# A three-helix minibinder on peptide deformylase

Let's start with the surface. The target is peptide deformylase, the enzyme that trims the formyl group from the first methionine of new bacterial proteins. The binder covers a patch built mostly from loops: a proline-rich stretch near the target's N-terminus, a loop carrying an exposed tyrosine, and a segment close to the C-terminal end of the sequence shown. Nonpolar side chains dominate its middle, with charged ones around the rim.

Target sequence: MPLLKMRLVPDPILRQQAKKIKRVPENFTKYTSDMIETMHAEHGVGLAANQVGSLQKVAVIQLPEWEEAIILINPEITRREGEREVEEGCLSIPGYRGTVKRSEKVRAKAIGLDGKVIRIKAEGLFAQALEHETDHLNGVLYIDHLVSQDSLTKVTYTPEEETQPNNAEHAMPETLEDSGIEKH

The binder is a 70-residue minibinder with three helices, and helix 2 supplies much of the contact.

Starting design: DDDDYDDDDDDEELLRKLKNPDDYYYYLMRLAKLFKRLAEKQGDDEYYYEFMSQFKYYLKLFEKEKKKQQ

The two are predicted to dock like this:
């Protein structure tokens, strides 16, 4: 059972804008750890606080093969480049996936737990995850971006398929080198 | 299951805080149409029934909150 309760569509919290965090709360090390554990238990690669019942502007992302998650406070996409069609799923819409348009590359900024600015240049799955999670924090779901209503389909699973990155939770990168991160 | 988070009270507060309640109502209706259409074409399952259960719950709360404003 995950530590935090997953909120599912059509829960109204998923359509509300999270509030900017003015000062990093002292409990955020524990809270974001709980978010990361919840994300892992649900086999996701990203999680926004709205999805677990909080209207605070914080998200966590851990792509496949990353040793650690990143924690993004007040994340903001500052530039978008290019366009591609990708498949997405969402922990708040279990059992479905759809094709959406996303940027090929993004720049983002956020604040880490230490209060310092994090500047990100991302492409591939990381860019996709950044757009997906920042959308959540603004009350936007991937189904708002479907290329067509018919691209939304049900996913049939076996238990072994739930461990694969291309299942309903999120799309996987073509290569990890396309997911540039400057964490330092 | 005796986990007594009183979700109704929290959900009622979220609904009261909606800046545009008509947008949320419209969103509920569009989602219901989307998932009903998917169930007709691809079959229903546990997720569809869970969605419809939650849809009815939030619609009922939304209508209750609108009545309080009359």
């Amino acid at each position: 059972m995950p530590l935090l309760k997953m909120r599912l569509v059509p829960d109204p919290i998923l359509r509300q804008q999270a509030k900017k965090i003015k000062r990093v709360p002292e409990n955020f090390t524990k809270y974001t750890s709980d978010m990361i554990e919840t994300m892992h238990a649900e086999h996701g690669v990203g999680l926004a606080a709205n999805q677990v019942g909080s209207l605070q502007k914080v998200a966590v992302i851990q792509l496949p093969e990353w040793e650690e998650a990143i924690i993004l406070i007040n994340p903001e996409i500052t530039r978008r480049e290019g366009e591609r069609e990708v498949e997405e799923g969402c922990l708040s819409i279990p059992g479905y996936r759809g094709t959406v348009k996303r940027s090929e590359k993004v720049r983002a900024k956020a604040i880490g737990l230490d209060g310092k600015v994090i500047r990100i240049k991302a492409e591939g799955l990381f860019a996709q995850a950044l757009e997906h999670e920042t959308d959540h924090l603004n009350g936007v779901l991937y189904i708002d971006h479907l290329v067509s209503q018919d691209s939304l389909t049900k996913v049939t699973y076996t238990p072994e398929e739930e461990t694969q990155p291309n299942n309903a939770e999120h799309a996987m990168p073509e290569t990890l080198e396309d997911s540039g991160i400057e964490k330092h | 299951d005796d986990d007594d988070y009183d979700d109704d009270d929290d959900d009622e507060e979220l609904l009261r805080k909606l800046k545009n309640p008509d947008d949320y109502y419209y969103y509920l209706m569009r989602l219901a149409k989307l998932f009903k259409r998917l169930a007709e074409k691809q079959g229903d399952d546990e997720y569809y029934y869970e969605f419809m259960s939650q849809f009815k719950y939030y619609l009922k709360l939304f209508e209750k909150e609108k009545k309080k404003q009359q």

Everything that follows is computed, structures and outcomes alike: these are predictions of binding, taken from how a model rates the interface, not measurements.

In the starting design, the binder's Leu28, Leu31, Phe51 and Tyr58 gathered around the target's Pro10. Phe35 and Leu38 reached the target's Tyr96, while Arg37 and Lys41 paired with its Asp150. Each swap below was made on the incumbent, meaning the best design so far.

## p.Gln42Phe

We began at the end of helix 2. The binder's Gln42 lay against the target's Thr153 and hydrogen-bonded to Lys154 through both its backbone and its side chain. The swap put phenylalanine there.

Consider p.Gln42Phe, which was predicted to improve binding; it became the incumbent. Phe42 gave up those hydrogen bonds and rested on Thr153 and Lys154. Elsewhere, Tyr47 gained Leu8, while Lys41 lost its salt bridge with Asp150. Perhaps the larger nonpolar surface was worth more here than the polar contacts.

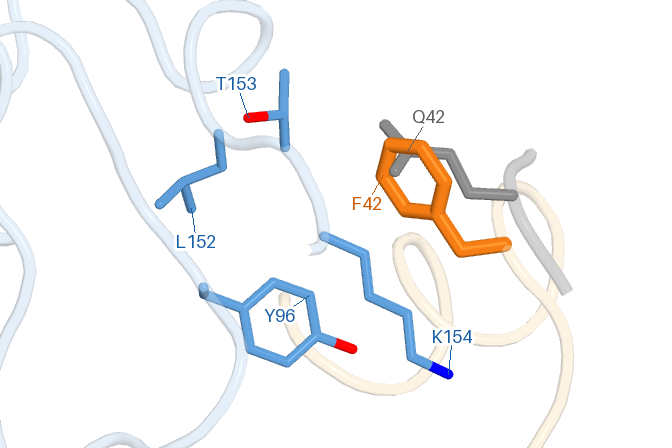
Close-up of p.Gln42Phe, with the old side chain in gray, the new one in orange and the target's Tyr96, Leu152, Thr153 and Lys154 in blue. The close-ups each come from a single predicted structure, whose polar contacts are dashed; only those that persist from model to model count as bonds in the text.

## p.Glu50Trp

Glu50, on helix 3 of the binder, had no steady contact with the target. The swap replaced its acid with a large aromatic ring.

p.Glu50Trp likely left complex formation about unaffected, so the incumbent stayed. Trp50 did find the target's Leu8, a plausible nonpolar partner. The contacts don't explain why that brought no predicted gain.

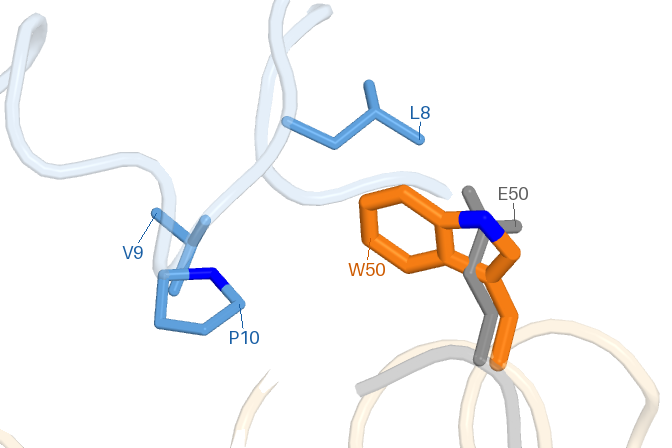
Close-up of p.Glu50Trp, with the target's Leu8, Val9 and Pro10.

## p.Leu28Tyr

Leu28 sits on helix 2 and pressed against the target's Pro10, in the crowded middle of the interface. This swap brought in tyrosine, which is bigger and carries a hydroxyl.

Following p.Leu28Tyr, the binder was expected to bind the target far less tightly than the incumbent, and the swap was dropped. The model could not settle on a reliable arrangement of the complex, so there are no new contacts to read. One inference is that the space beside Pro10 suits leucine and has little room for a bulkier ring.

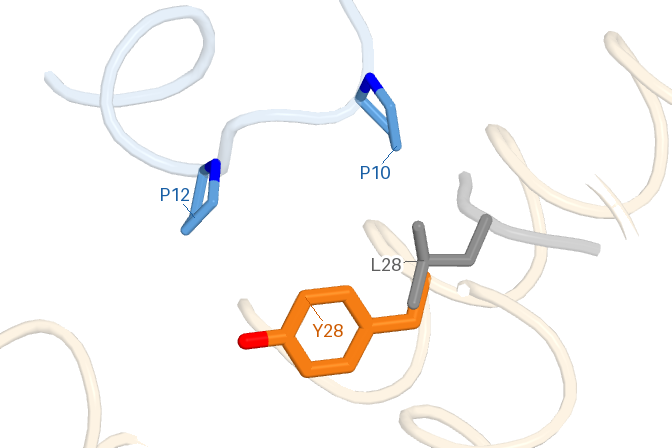
Close-up of p.Leu28Tyr, the variant laid onto the earlier design's pose, with the target's Pro10 and Pro12.

## p.Leu34Thr

Further along helix 2, the binder's Leu34 covered the target's Gln149 and Leu152. Threonine is shorter and more polar.

If p.Leu34Thr were tested, it would be expected to come out behind the incumbent, so it was not kept. Thr34 made only slight contact with Gln149 and Leu152, and Leu31 lost its hold on Pro10. The likely reason is lost nonpolar surface against Leu152.

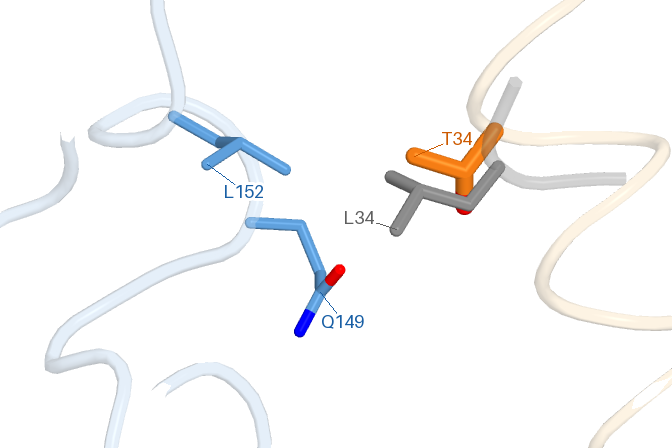
Close-up of p.Leu34Thr, with the target's Gln149 and Leu152.

## p.Tyr27Trp

Tyr27, near the start of helix 2, touched the target's Arg15 and Leu141. The swap exchanged one aromatic side chain for a larger one.

Binding after p.Tyr27Trp was predicted to be stronger, and this design became the incumbent. Trp27 kept Arg15 and Leu141 and added Val9 and Pro10, while the binder's Leu18 gained Gln16. The wider aromatic surface probably helped by covering more of the patch.

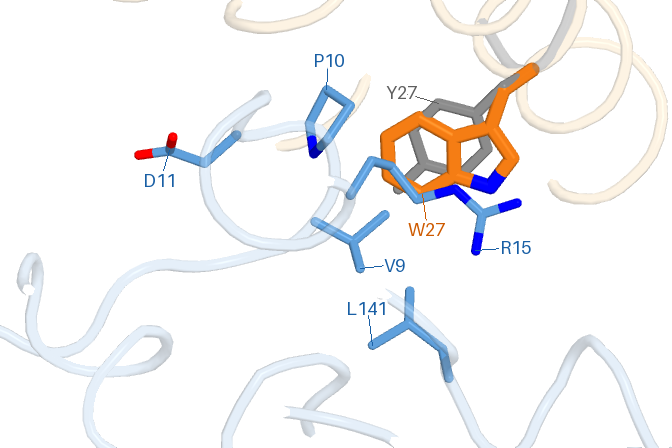
Close-up of p.Tyr27Trp, with the target's Val9, Pro10, Asp11, Arg15 and Leu141.

## p.Asp10Glu

Asp10, on helix 1 of the binder, made no steady contact. Glutamate keeps the negative charge on a longer side chain.

Consider p.Asp10Glu, which was predicted to leave binding about where it was; the incumbent stood. Glu10 did form a salt bridge with the target's Arg7, as opposite charges can. That one pairing may simply have added little at the rim.

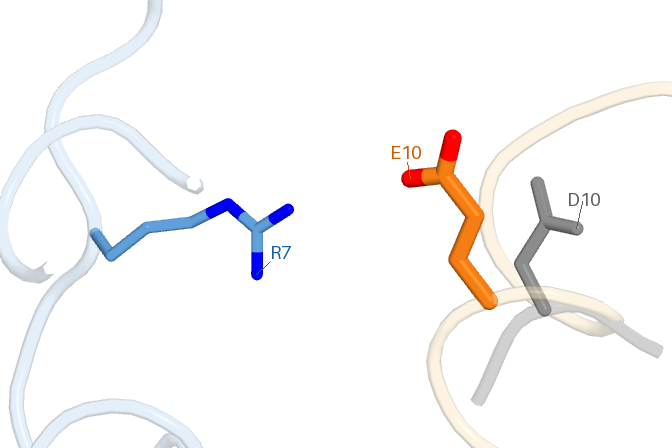
Close-up of p.Asp10Glu, with the target's Arg7.

## p.Trp27Asp

Back to position 27, where the incumbent's Trp27 now spread over the target's Val9, Pro10, Arg15 and Leu141. This swap removed the aromatic ring altogether and put in a small acid.

p.Trp27Asp likely left complex formation about unaffected, and it was not carried forward. Asp27 formed a salt bridge with Arg15 but also sat near the target's Asp144, which has the same charge. The binder's Arg30 picked up a salt bridge with Asp144, and Leu31 lost Pro10. The new charge pairs may have made up for the lost packing.

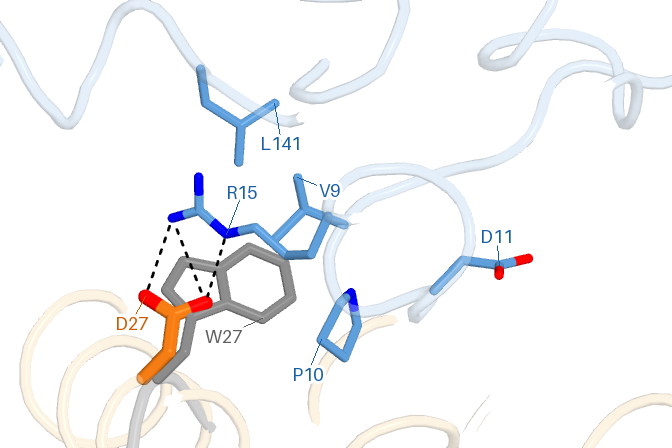
Close-up of p.Trp27Asp, with the target's Val9, Pro10, Asp11, Arg15 and Leu141.

## p.Asp6Glu

Asp6 lies near the start of helix 1 and had no steady target contact. The swap again lengthened an acid without changing its charge.

Following p.Asp6Glu, the binder was expected to bind the target about as tightly as the incumbent, which stayed in place. Glu6 made no steady contact either, in keeping with a position too far out to matter much.

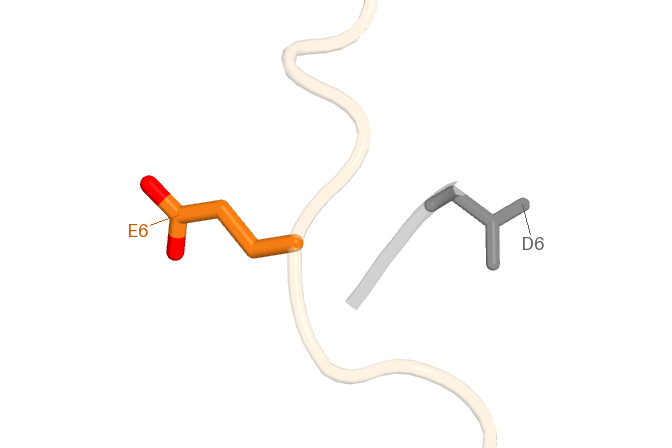
Close-up of p.Asp6Glu, the old binder laid onto the new pose, with no target residue close enough to be drawn.

## p.Leu14Gln

On helix 1, the binder's Leu14 rested on the target's Pro12, Ile13 and Gln16, and its backbone hydrogen-bonded to Gln16. Glutamine is similar in size but polar.

If p.Leu14Gln were tested, it would be expected to come out about level with the incumbent, so nothing changed. Gln14 kept Pro12 and Gln16, with a hydrogen bond to Gln16, but lost Ile13. A polar side chain facing a polar neighbor may have offset that loss.

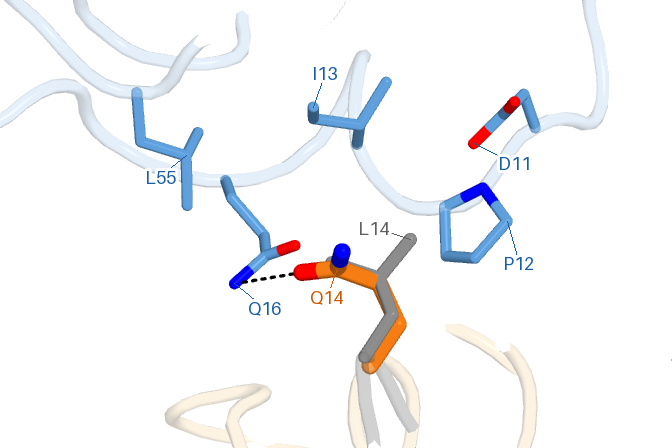
Close-up of p.Leu14Gln, with the target's Asp11, Pro12, Ile13, Gln16 and Leu55.

## p.Phe51Leu

Phe51, on helix 3, covered the target's Val9 and Pro10. Leucine stays nonpolar but is smaller and has no ring.

Binding after p.Phe51Leu was predicted to be weaker, and the incumbent was retained. Leu51 held Val9 but not Pro10. Around it, Leu31 lost both of those residues and Asp45 lost its packing against Lys154, though Tyr24 gained Arg15 and Phe55 gained Pro10. The smaller side chain probably left Pro10 less well covered.

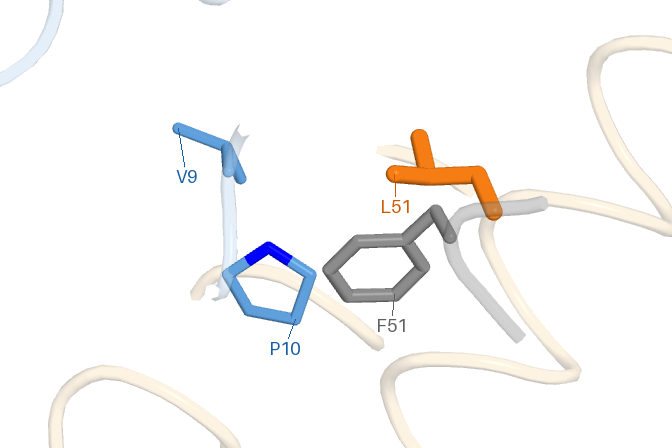
Close-up of p.Phe51Leu, with the target's Val9 and Pro10.

## p.Gln54Arg

One turn along helix 3, the binder's Gln54 touched Pro10. Arginine is longer and positively charged.

Consider p.Gln54Arg, which was predicted to improve binding; it became the incumbent. Arg54 lay against Leu8, and its side chain hydrogen-bonded to the backbone of Val9. Tyr47 gave up its own contacts with those two residues, and the binder's Asp11 now sat close to the target's Asp11, an unfavorable match of charge. Arginine's longer reach may explain the gain, although several contacts shifted together.

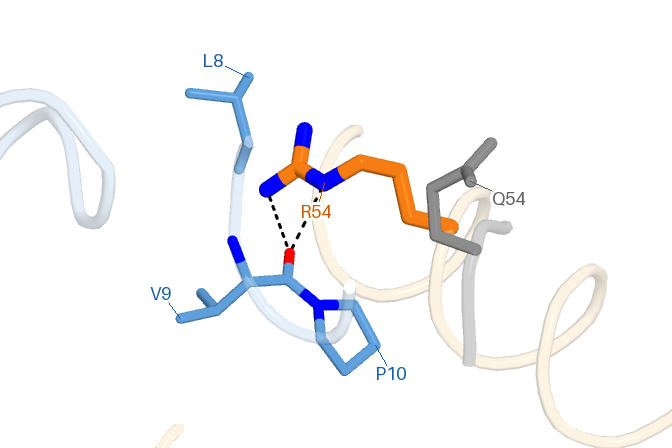
Close-up of p.Gln54Arg, with the target's Leu8, Val9 and Pro10.

## p.Phe42Leu

Position 42 came up again. Phe42 now touched the target's Leu152, Thr153 and Lys154, and the swap kept it nonpolar but removed the ring.

p.Phe42Leu likely left complex formation about unaffected, and the incumbent kept its phenylalanine. Leu42 held Thr153 and Lys154 but lost Leu152. Lys41 traded a hydrogen bond to the backbone of Asp150 for a salt bridge with that residue. Nonpolar character, more than a ring, may be what counts here.

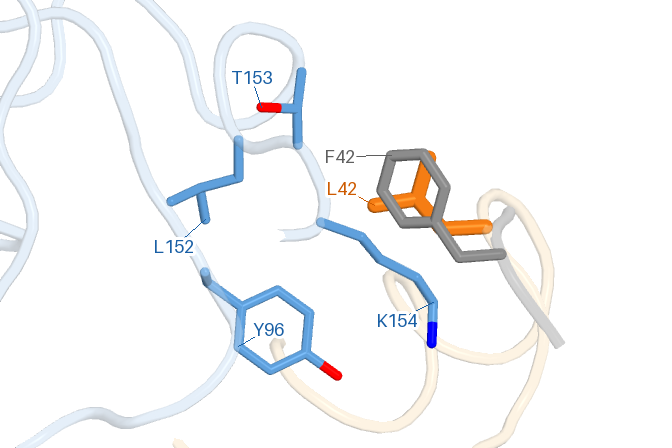
Close-up of p.Phe42Leu, with the target's Tyr96, Leu152, Thr153 and Lys154.

## p.Leu38Ile

Leu38, on helix 2, sat between the target's Tyr96 and Leu152. Isoleucine has the same size and differs only in where it branches.

Following p.Leu38Ile, the binder was expected to bind the target about as tightly as the incumbent, which stayed. Ile38 kept both contacts and added Lys154, while Tyr47 lost Tyr96. Two nonpolar side chains of equal size would plausibly do the same job.

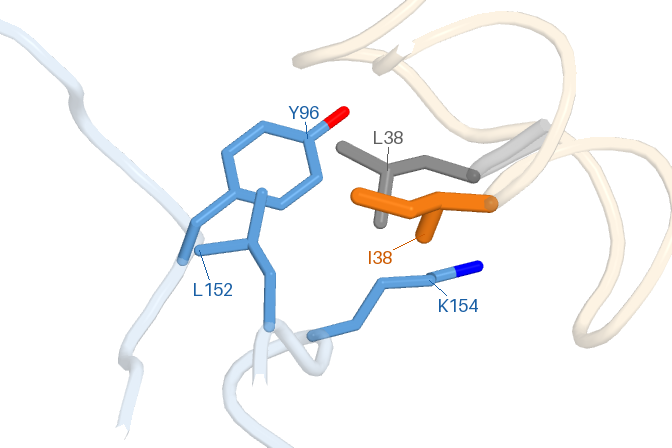
Close-up of p.Leu38Ile, with the target's Tyr96, Leu152 and Lys154.

## p.Leu14Val

Helix 1 once more: Leu14 touched Pro12 and Ile13, with its backbone hydrogen-bonded to Gln16. Valine is a shorter nonpolar choice.

If p.Leu14Val were tested, it would be expected to come out about level with the incumbent, so it was set aside. Val14 kept only Pro12. Those losses would suggest weaker binding, and the contacts don't explain why none was predicted.

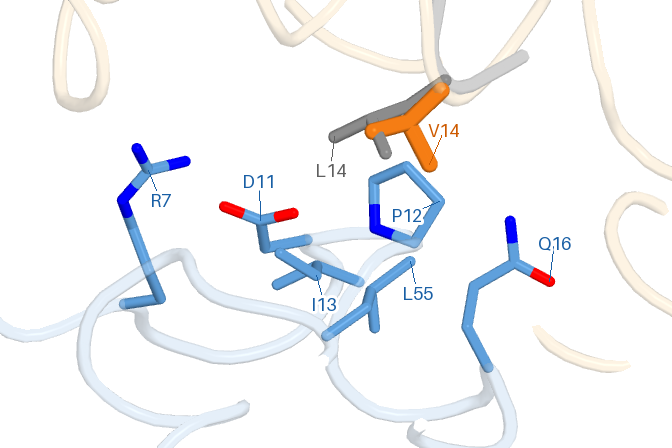
Close-up of p.Leu14Val, with the target's Arg7, Asp11, Pro12, Ile13, Gln16 and Leu55.

## p.Leu31Met

Leu31, in the middle of helix 2, lay against the target's Pro10. Methionine is also nonpolar, but longer and more flexible.

Binding after p.Leu31Met was predicted to be about the same, and the incumbent was unchanged. Met31 left Pro10 for the target's Ile143, and the binder's Asp11 formed a salt bridge with Arg7. Leu34 lost Gln149, and Tyr47 lost Tyr96. One nonpolar contact probably stood in for another.

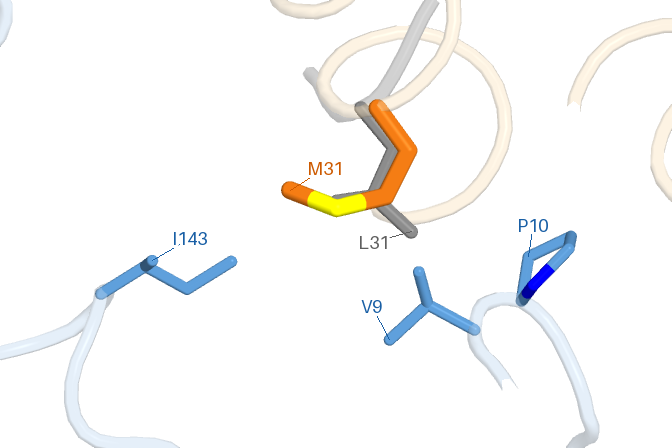
Close-up of p.Leu31Met, with the target's Val9, Pro10 and Ile143.

## The design that remained

The best design overall was the incumbent from p.Gln54Arg, which carried p.Tyr27Trp/Gln42Phe/Gln54Arg. It was predicted to bind far more tightly than the starting design.

Final design: DDDDYDDDDDDEELLRKLKNPDDYYYWLMRLAKLFKRLAEKFGDDEYYYEFMSRFKYYLKLFEKEKKKQQ

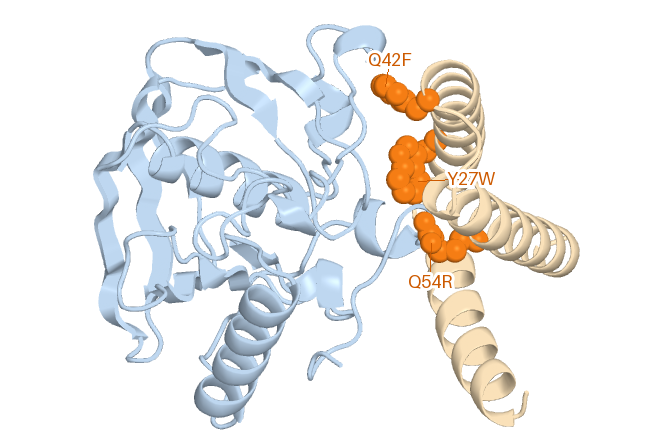
The whole final complex, with the target in pale blue, the binder in pale orange and the side chains that differ from the start as orange spheres.

## What this target wants from a binder

The predictions favor a nonpolar core from helices 2 and 3, laid over the target's Val9 and Pro10 and reaching to Leu152. Position 28 wanted leucine, and tyrosine there was the costliest swap. Position 34 wanted a nonpolar side chain large enough to cover Leu152, not threonine. Position 51 favored phenylalanine over leucine. Positions 31 and 38 accepted another nonpolar side chain of similar size.

At position 42, phenylalanine was favored over glutamine, and leucine did about as well. At position 54, arginine was favored over glutamine, perhaps for its hydrogen bond to the backbone of Val9. Position 27 is less tidy: tryptophan was favored over tyrosine, yet aspartate about matched it, so either broad aromatic cover or an acid facing the target's Arg15 may serve.

Position 14 tolerated leucine, glutamine and valine, and swaps at positions 6, 10 and 50 changed little, even where they gained a contact. What the predictions advise against is crowding the space beside Pro10 and shrinking the side chains that cover Pro10 and Leu152. The binder's Asp11, close to the target's Asp11, also looks like a poor match of charge, but no swap tested it.